Researcher: How does a small helical binder hold on to a surface where a few hydrophobic side chains lie among many carboxylates, all well solvated by water? That is the problem at this site on arsenate reductase from Gammaproteobacteria.

The target sequence is: MIYYHNPRCSKSRKGLELLEESKKDYKIKLYLSEDLSFSEIKNLIKKLKMKPQDLIRKNEKVIKEEGLKFDDMSDDEIISLLIEYPILIERPILVSSDKAIVARPPELIKSMLK

The starting minibinder, 77 residues long, is: QERMSLQAQLARLHRRAVRVMTRLRRQPKETKDKAEATAYVRQLFRELAEAETRGDTRALYRLVREGRRRLEEIEAQ

Backbone model:
Amino acid sequence: MIYYHNPRCSKSRKGLELLEESKKDYKIKLYLSEDLSFSEIKNLIKKLKMKPQDLIRKNEKVIKEEGLKFDDMSDDEIISLLIEYPILIERPILVSSDKAIVARPPELIKSMLK
Amino acid sequence: QERMSLQAQLARLHRRAVRVMTRLRRQPKETKDKAEATAYVRQLFRELAEAETRGDTRALYRLVREGRRRLEEIEAQ
């Protein structure tokens, strides 16, 4: 499993505690500082069963600062946007081989552990 | 000393294309040059998405080379 983690986010830290307690094998992806590929994000969104727009954190300062608008962007263009502005990606995310979840609340991590 | 991987080159191209598109969208005047540049950047996004989905490595290397050159030209305007 791969855990998309932001150490500065309390929900992300809580989800990590639950994941560590499970003793399951996982890798941490520090997605704000590590490279994100188009294919990785596209596969993530498929596993989440979300539209790319729904993964965007709409209250981030960068949206106003950079004048970002999403209304006329295609799904693939939004994936490219998330590569440039990974702070926009909702967090935390736990990914398995066949599915993914946004763990908000963090206790949703438990649904992936069976 | 290590050469950049194709994945790293693609990530940089996606980011650069986003920055160019964002700059173009901020331009208030709808010029022919803006329209042509916008159409190119949107086509680049489409071709990248299609080639990455197919795993078409030859197309991806071409898109990185040509996309970088064209985005640089647009940025210089």

Modeller: All structures and binding effects here are computed predictions, with none measured at the bench. On the binder's first helix, H14, R15 and V18 cover a patch formed by target F38, S80, L81, I83 and E84, while binder R19, R25 and R26 pair with target E84, D72 and E66, respectively. The second helix contributes R42, F45, A49 and E52. Each step is compared with the parent sequence, meaning the best design so far.

Researcher: Is the R26K variant predicted to bind more tightly than the starting design?

Modeller: Yes, it is predicted to bind more tightly, and K26 enters the parent sequence. Binder R26 lies against target E66, forming a salt bridge and a hydrogen bond to its backbone. Lysine keeps only the backbone bond. Its smaller charged group may fit more easily, but the contacts alone don't explain the gain.

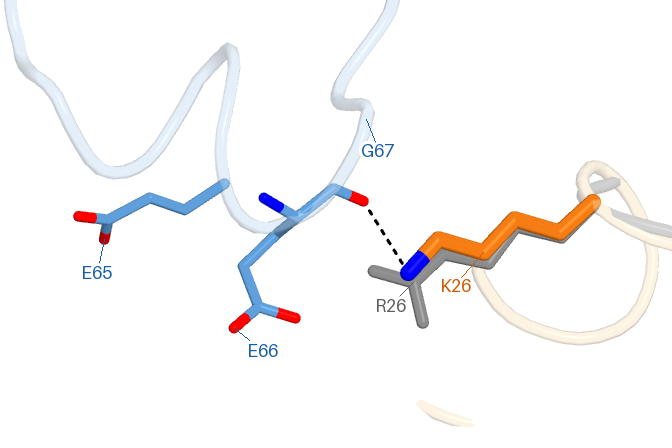
Binder R26K near target E65, E66 and G67, with the old side chain gray, the new one orange and target residues blue. These views use one predicted model apiece and draw its polar contacts as dashes; the text counts only contacts that most of the models share.

Researcher: If we make H14F and R42N, do we lose predicted affinity?

Modeller: Yes, predicted affinity falls sharply. Binder H14 sits against target F38, S80 and I83 and hydrogen-bonds to S80. Binder R42 bonds to the backbone of target D72 and pairs with E77. The variant has no reliable placement on the target. Phenylalanine cannot make histidine's hydrogen bond, and asparagine lacks arginine's reach and charge, so either change could be responsible.

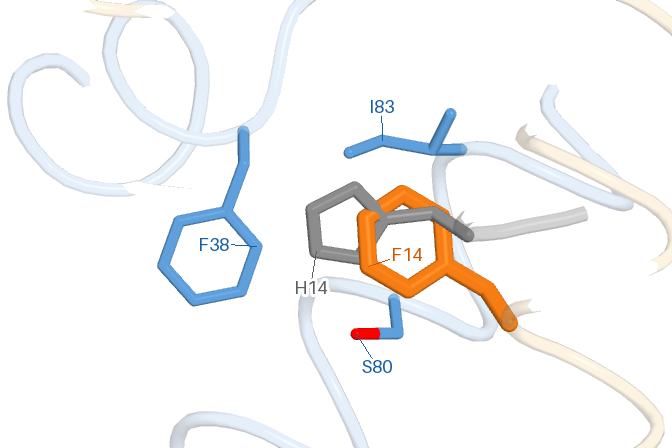
Binder H14F with target F38, S80 and I83.

Researcher: In what direction, if any, would Q7M with E52S move binding?

Modeller: Steeply downward, in the prediction. In the parent sequence, Q7 on the first helix grazes target S37, and E52 on the second rests on target F38. The variant docks differently, with both M7 and S52 against target E66. That suggests the original arrangement has become less favorable, though neither change can be singled out.

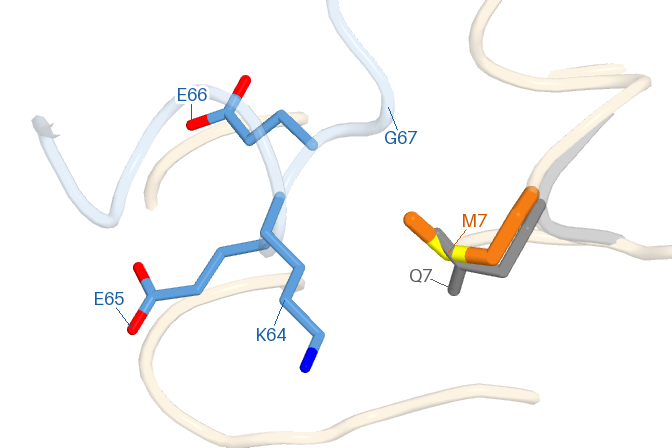
Binder Q7M near target K64, E65, E66 and G67, with the old binder laid onto the new pose.

Researcher: Up, down or flat: how does A11F affect binding?

Modeller: Down, by a large predicted margin. Binder A11, on the first helix, only brushes target L36 and I83, and with phenylalanine there the docking becomes uncertain. Those hydrophobic neighbors might seem to invite a ring, but there is probably too little room for one.

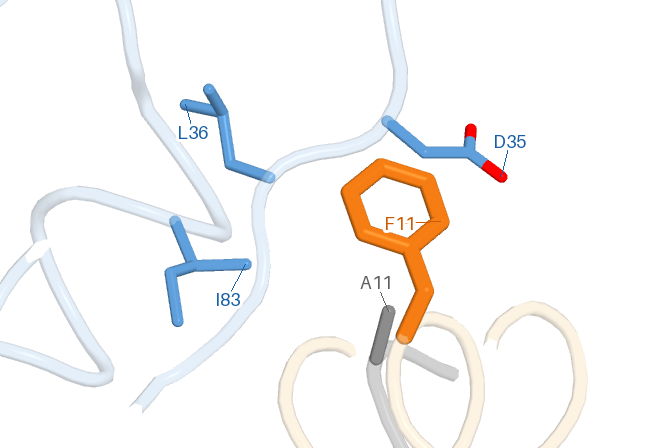
Binder A11F with target D35, L36 and I83.

Researcher: Is R15D expected to bind more tightly than the parent sequence?

Modeller: No, modelled binding is much weaker. Binder R15 lies along target I83 and E84, whereas the aspartate variant finds no dependable fit. The change shortens the side chain and brings a negative charge near target E84 and D35, so lost packing and repulsion are both plausible.

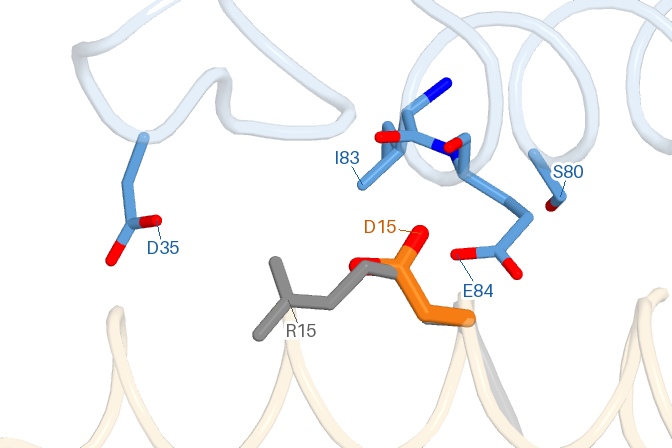
Binder R15D near target D35, S80, I83 and E84, with the variant laid onto the earlier design's pose.

Researcher: Would R25H together with R42N cost us predicted affinity?

Modeller: Yes, computed affinity drops a long way. Binder R25 forms a salt bridge with target D72, while binder R42 engages the D72 backbone and target E77. No convincing complex emerges once both are replaced. Removing two positive charges beside this acidic stretch may be too much, but the pair doesn't reveal each change's share.

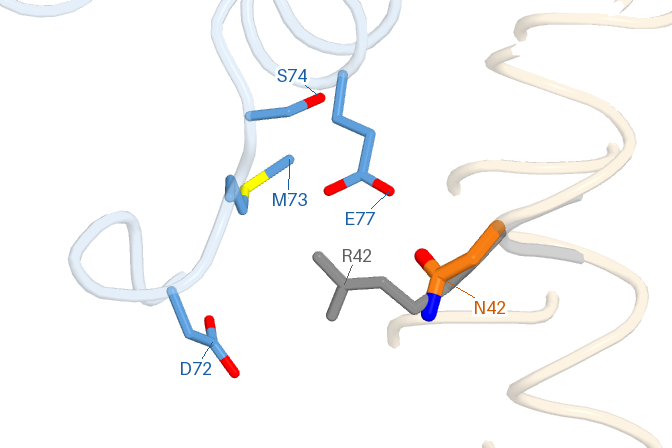
Binder R42N near target D72, M73, S74 and E77, with the variant laid onto the earlier design's pose.

Researcher: Which way, if at all, would R15M move binding?

Modeller: Far downward, as modelled. Methionine could in principle mimic the hydrocarbon stem that binder R15 lays across target I83 and E84, yet the variant cannot be placed with confidence. Length and hydrophobicity appear insufficient, which points to a role for the charged tip.

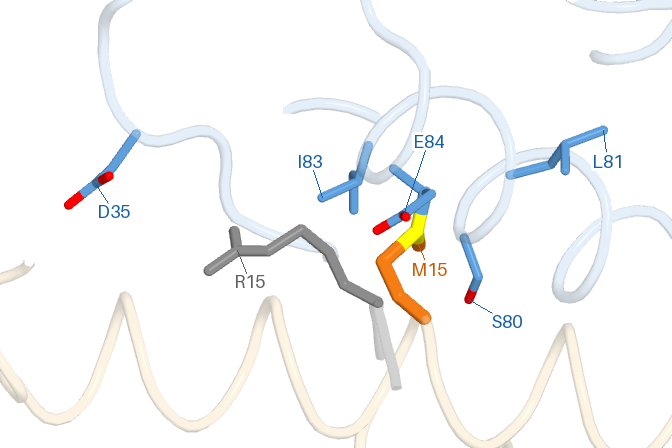
Binder R15M with target D35, S80, L81, I83 and E84.

Researcher: And R15N: up, down or flat?

Modeller: Down, with a large predicted loss. No trustworthy interface replaces the one in which arginine covers target I83 and E84. Asparagine is polar but short and neutral, so hydrogen-bonding ability alone seems inadequate. It also suggests that repulsion is not needed to explain the aspartate result.

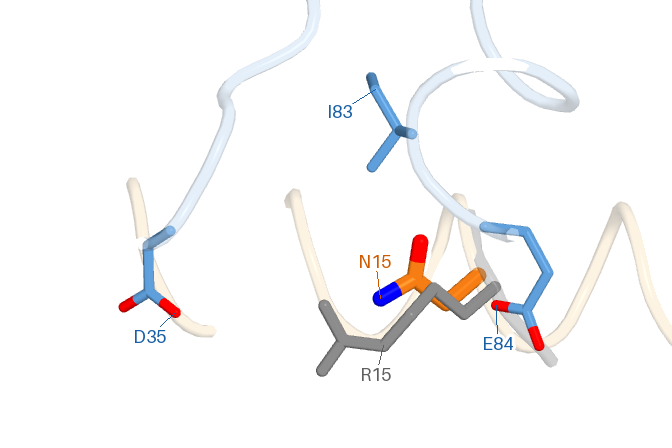
Binder R15N with target D35, I83 and E84.

Researcher: Does K26N with A49R give tighter predicted binding?

Modeller: No, binding is predicted to be far weaker. Binder K26 reaches the backbone of target E66, and binder A49 nestles against target F38 and D76. The variant's position is unresolved. Asparagine may fall short of that backbone, and arginine may crowd a space suited to alanine despite the nearby acid, but these effects can't be separated.

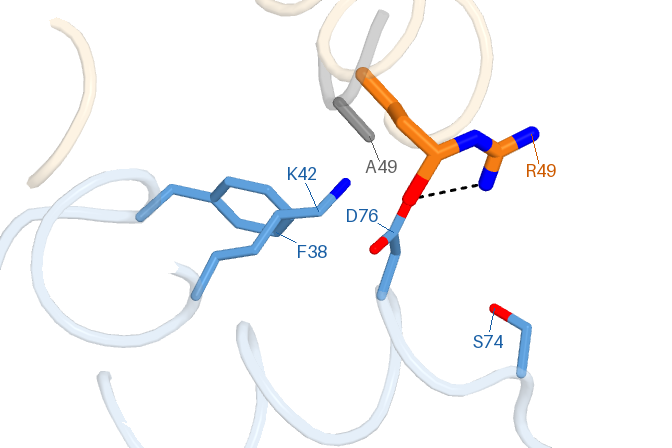
Binder A49R with target F38, K42, S74 and D76.

Researcher: If we make K26M alone, is affinity expected to fall?

Modeller: Yes, it is expected to fall heavily. Methionine is about as long as lysine but cannot donate the hydrogen bond to the backbone of target E66, and no clear binding mode remains. Since arginine and lysine both make that bond, this position probably needs a positively charged donor.

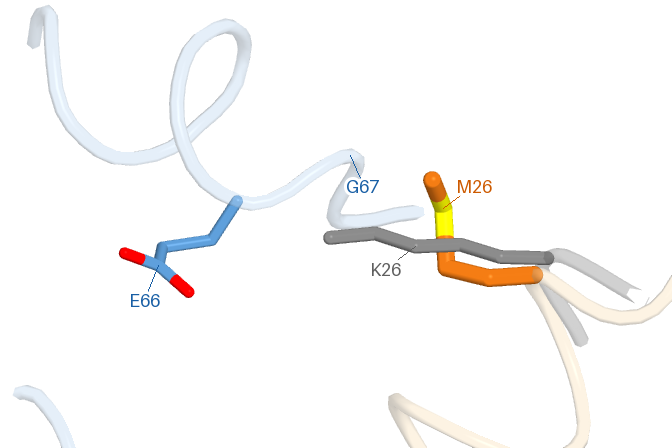
Binder K26M with target E66 and G67.

Researcher: In what direction would T22Y with F45Y take binding?

Modeller: Sharply downward, by the prediction. Binder T22, on the first helix, skims target E66 and L68, while binder F45 presses on target E77 and S80. With both tyrosines, the complex is poorly defined. Either the much larger side chain at 22 or the added hydroxyl at 45 could disturb the fit.

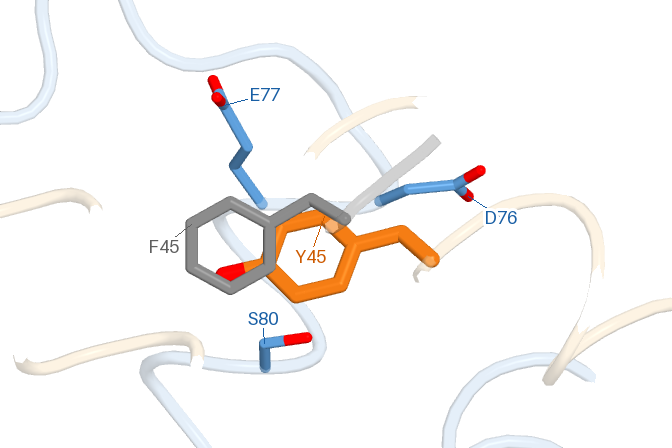
Binder F45Y with target D76, E77 and S80.

Researcher: Is binding up, down or flat with H14L?

Modeller: Down, and the computed loss is large. Leucine offers a hydrophobic surface for target F38 and I83, but cannot reproduce histidine's hydrogen bond to target S80, and the binder has no settled position. This isolated change suggests that histidine's polarity, its flat shape or both matter.

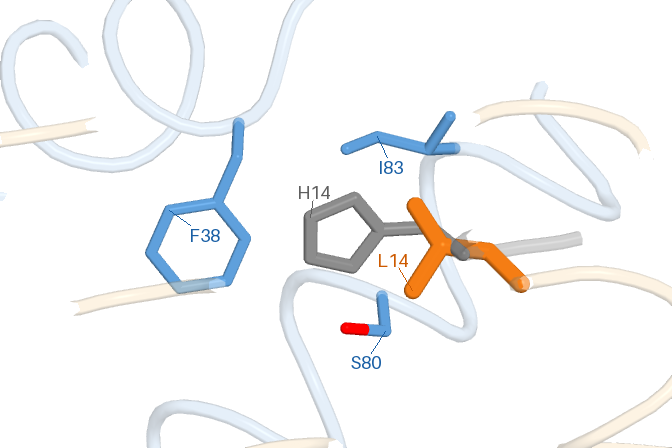
Binder H14L with target F38, S80 and I83.

Researcher: Is R25Q modelled to bind more tightly than the parent sequence?

Modeller: Yes, modelled binding is tighter, so Q25 is carried forward with K26. Arginine's salt bridge to target D72 disappears, and glutamine makes only glancing contact with target K69 and M73. Those contacts don't account for the gain. One possibility is that an exposed salt bridge fails to repay the cost of immobilizing and partly desolvating arginine.

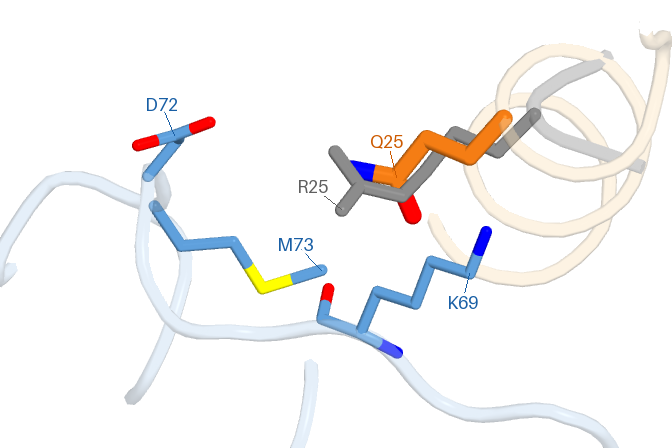
Binder R25Q with target K69, D72 and M73.

Researcher: If we make A11N and R12E, do we lose predicted affinity?

Modeller: No, we gain predicted affinity, and both changes join the parent sequence. Where alanine scarcely reaches the target, binder N11 hydrogen-bonds to the backbone of target L36 and rests against I83. Neighboring binder position 12 has no persistent target contact as either arginine or glutamate. The new bond is an attractive explanation, but E12 could influence the helix or overall charge, so the credit belongs to the pair.

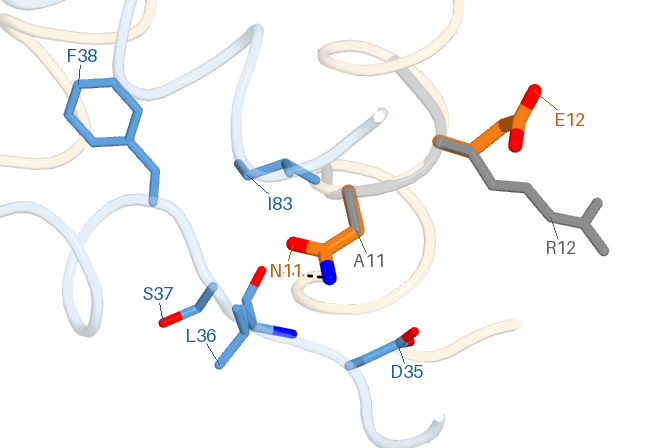
Binder A11N and R12E with target D35, L36, S37, F38 and I83.

Researcher: Which way, if any, does R15H move binding?

Modeller: Strongly downward, according to the prediction. In the current parent sequence, R15 forms a salt bridge with target D35 as well as lying on I83 and E84. The histidine variant yields no credible docking. Being shorter and mostly neutral, histidine probably serves neither role well.

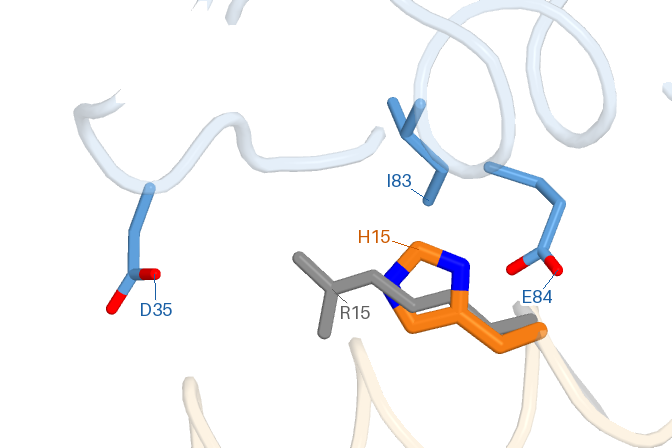
Binder R15H with target D35, I83 and E84.

Researcher: Up, down or flat for R15K with E52V?

Modeller: Down, though the predicted loss is less severe than with the other replacements at 15. Binder K15 still lies on target I83 and E84 but lacks the bridge to D35, while binder V52 retains glutamate's contact with target F38. Lysine may preserve part of arginine's role without matching its reach, although valine could also contribute to the loss.

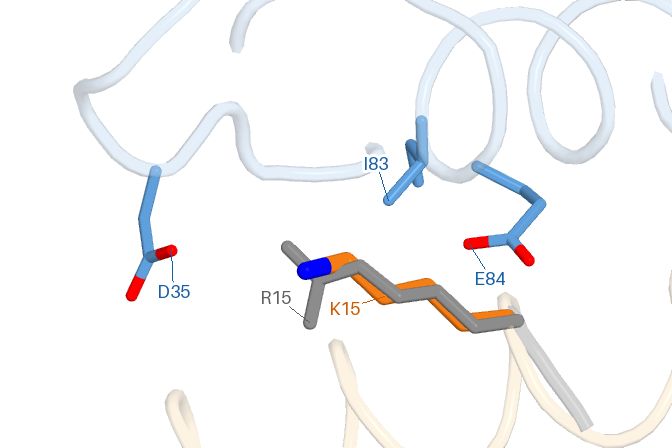
Binder R15K with target D35, I83 and E84.

Researcher: Which design ranks highest overall?

Modeller: The one carrying A11N, R12E, R25Q and R26K. It is predicted to bind far better than the start, with a confidently modelled interface. In this complex, binder Q25 hydrogen-bonds to the backbone of target K69, binder T53 bonds to target K42, and binder Q7 rests on target S37.

Its sequence is: QERMSLQAQLNELHRRAVRVMTRLQKQPKETKDKAEATAYVRQLFRELAEAETRGDTRALYRLVREGRRRLEEIEAQ

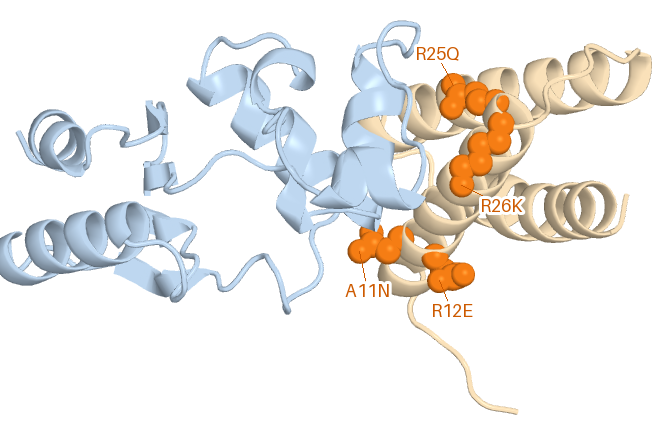
The whole final complex, with the target pale blue, the binder pale orange and side chains that differ from the start as orange spheres.

Researcher: So what does this target want from a binder?

Modeller: The predictions favor side chains that combine close packing with a well-placed polar group. On the binder's first helix, that means histidine at 14 for target F38, S80 and I83, and arginine at 15 for target D35, I83 and E84. They also favor donors to the target's backbone: lysine at 26, glutamine at 25, and asparagine at 11, accompanied by E12. Binder V18 adds packing and R19 pairs with target E84, though neither is varied here.

On the second helix, the favored design keeps R42 for target D72 and E77, F45 against target E77 and S80, and a small A49 and E52 beside target F38. The evidence for these is less direct, since they change only in pairs.

The predictions argue against phenylalanine at binder position 11, purely hydrophobic replacements at 14 or 26, and neutral or acidic residues at 15. Even on this acidic surface, where a positive charge sits appears to matter more than how many the binder carries.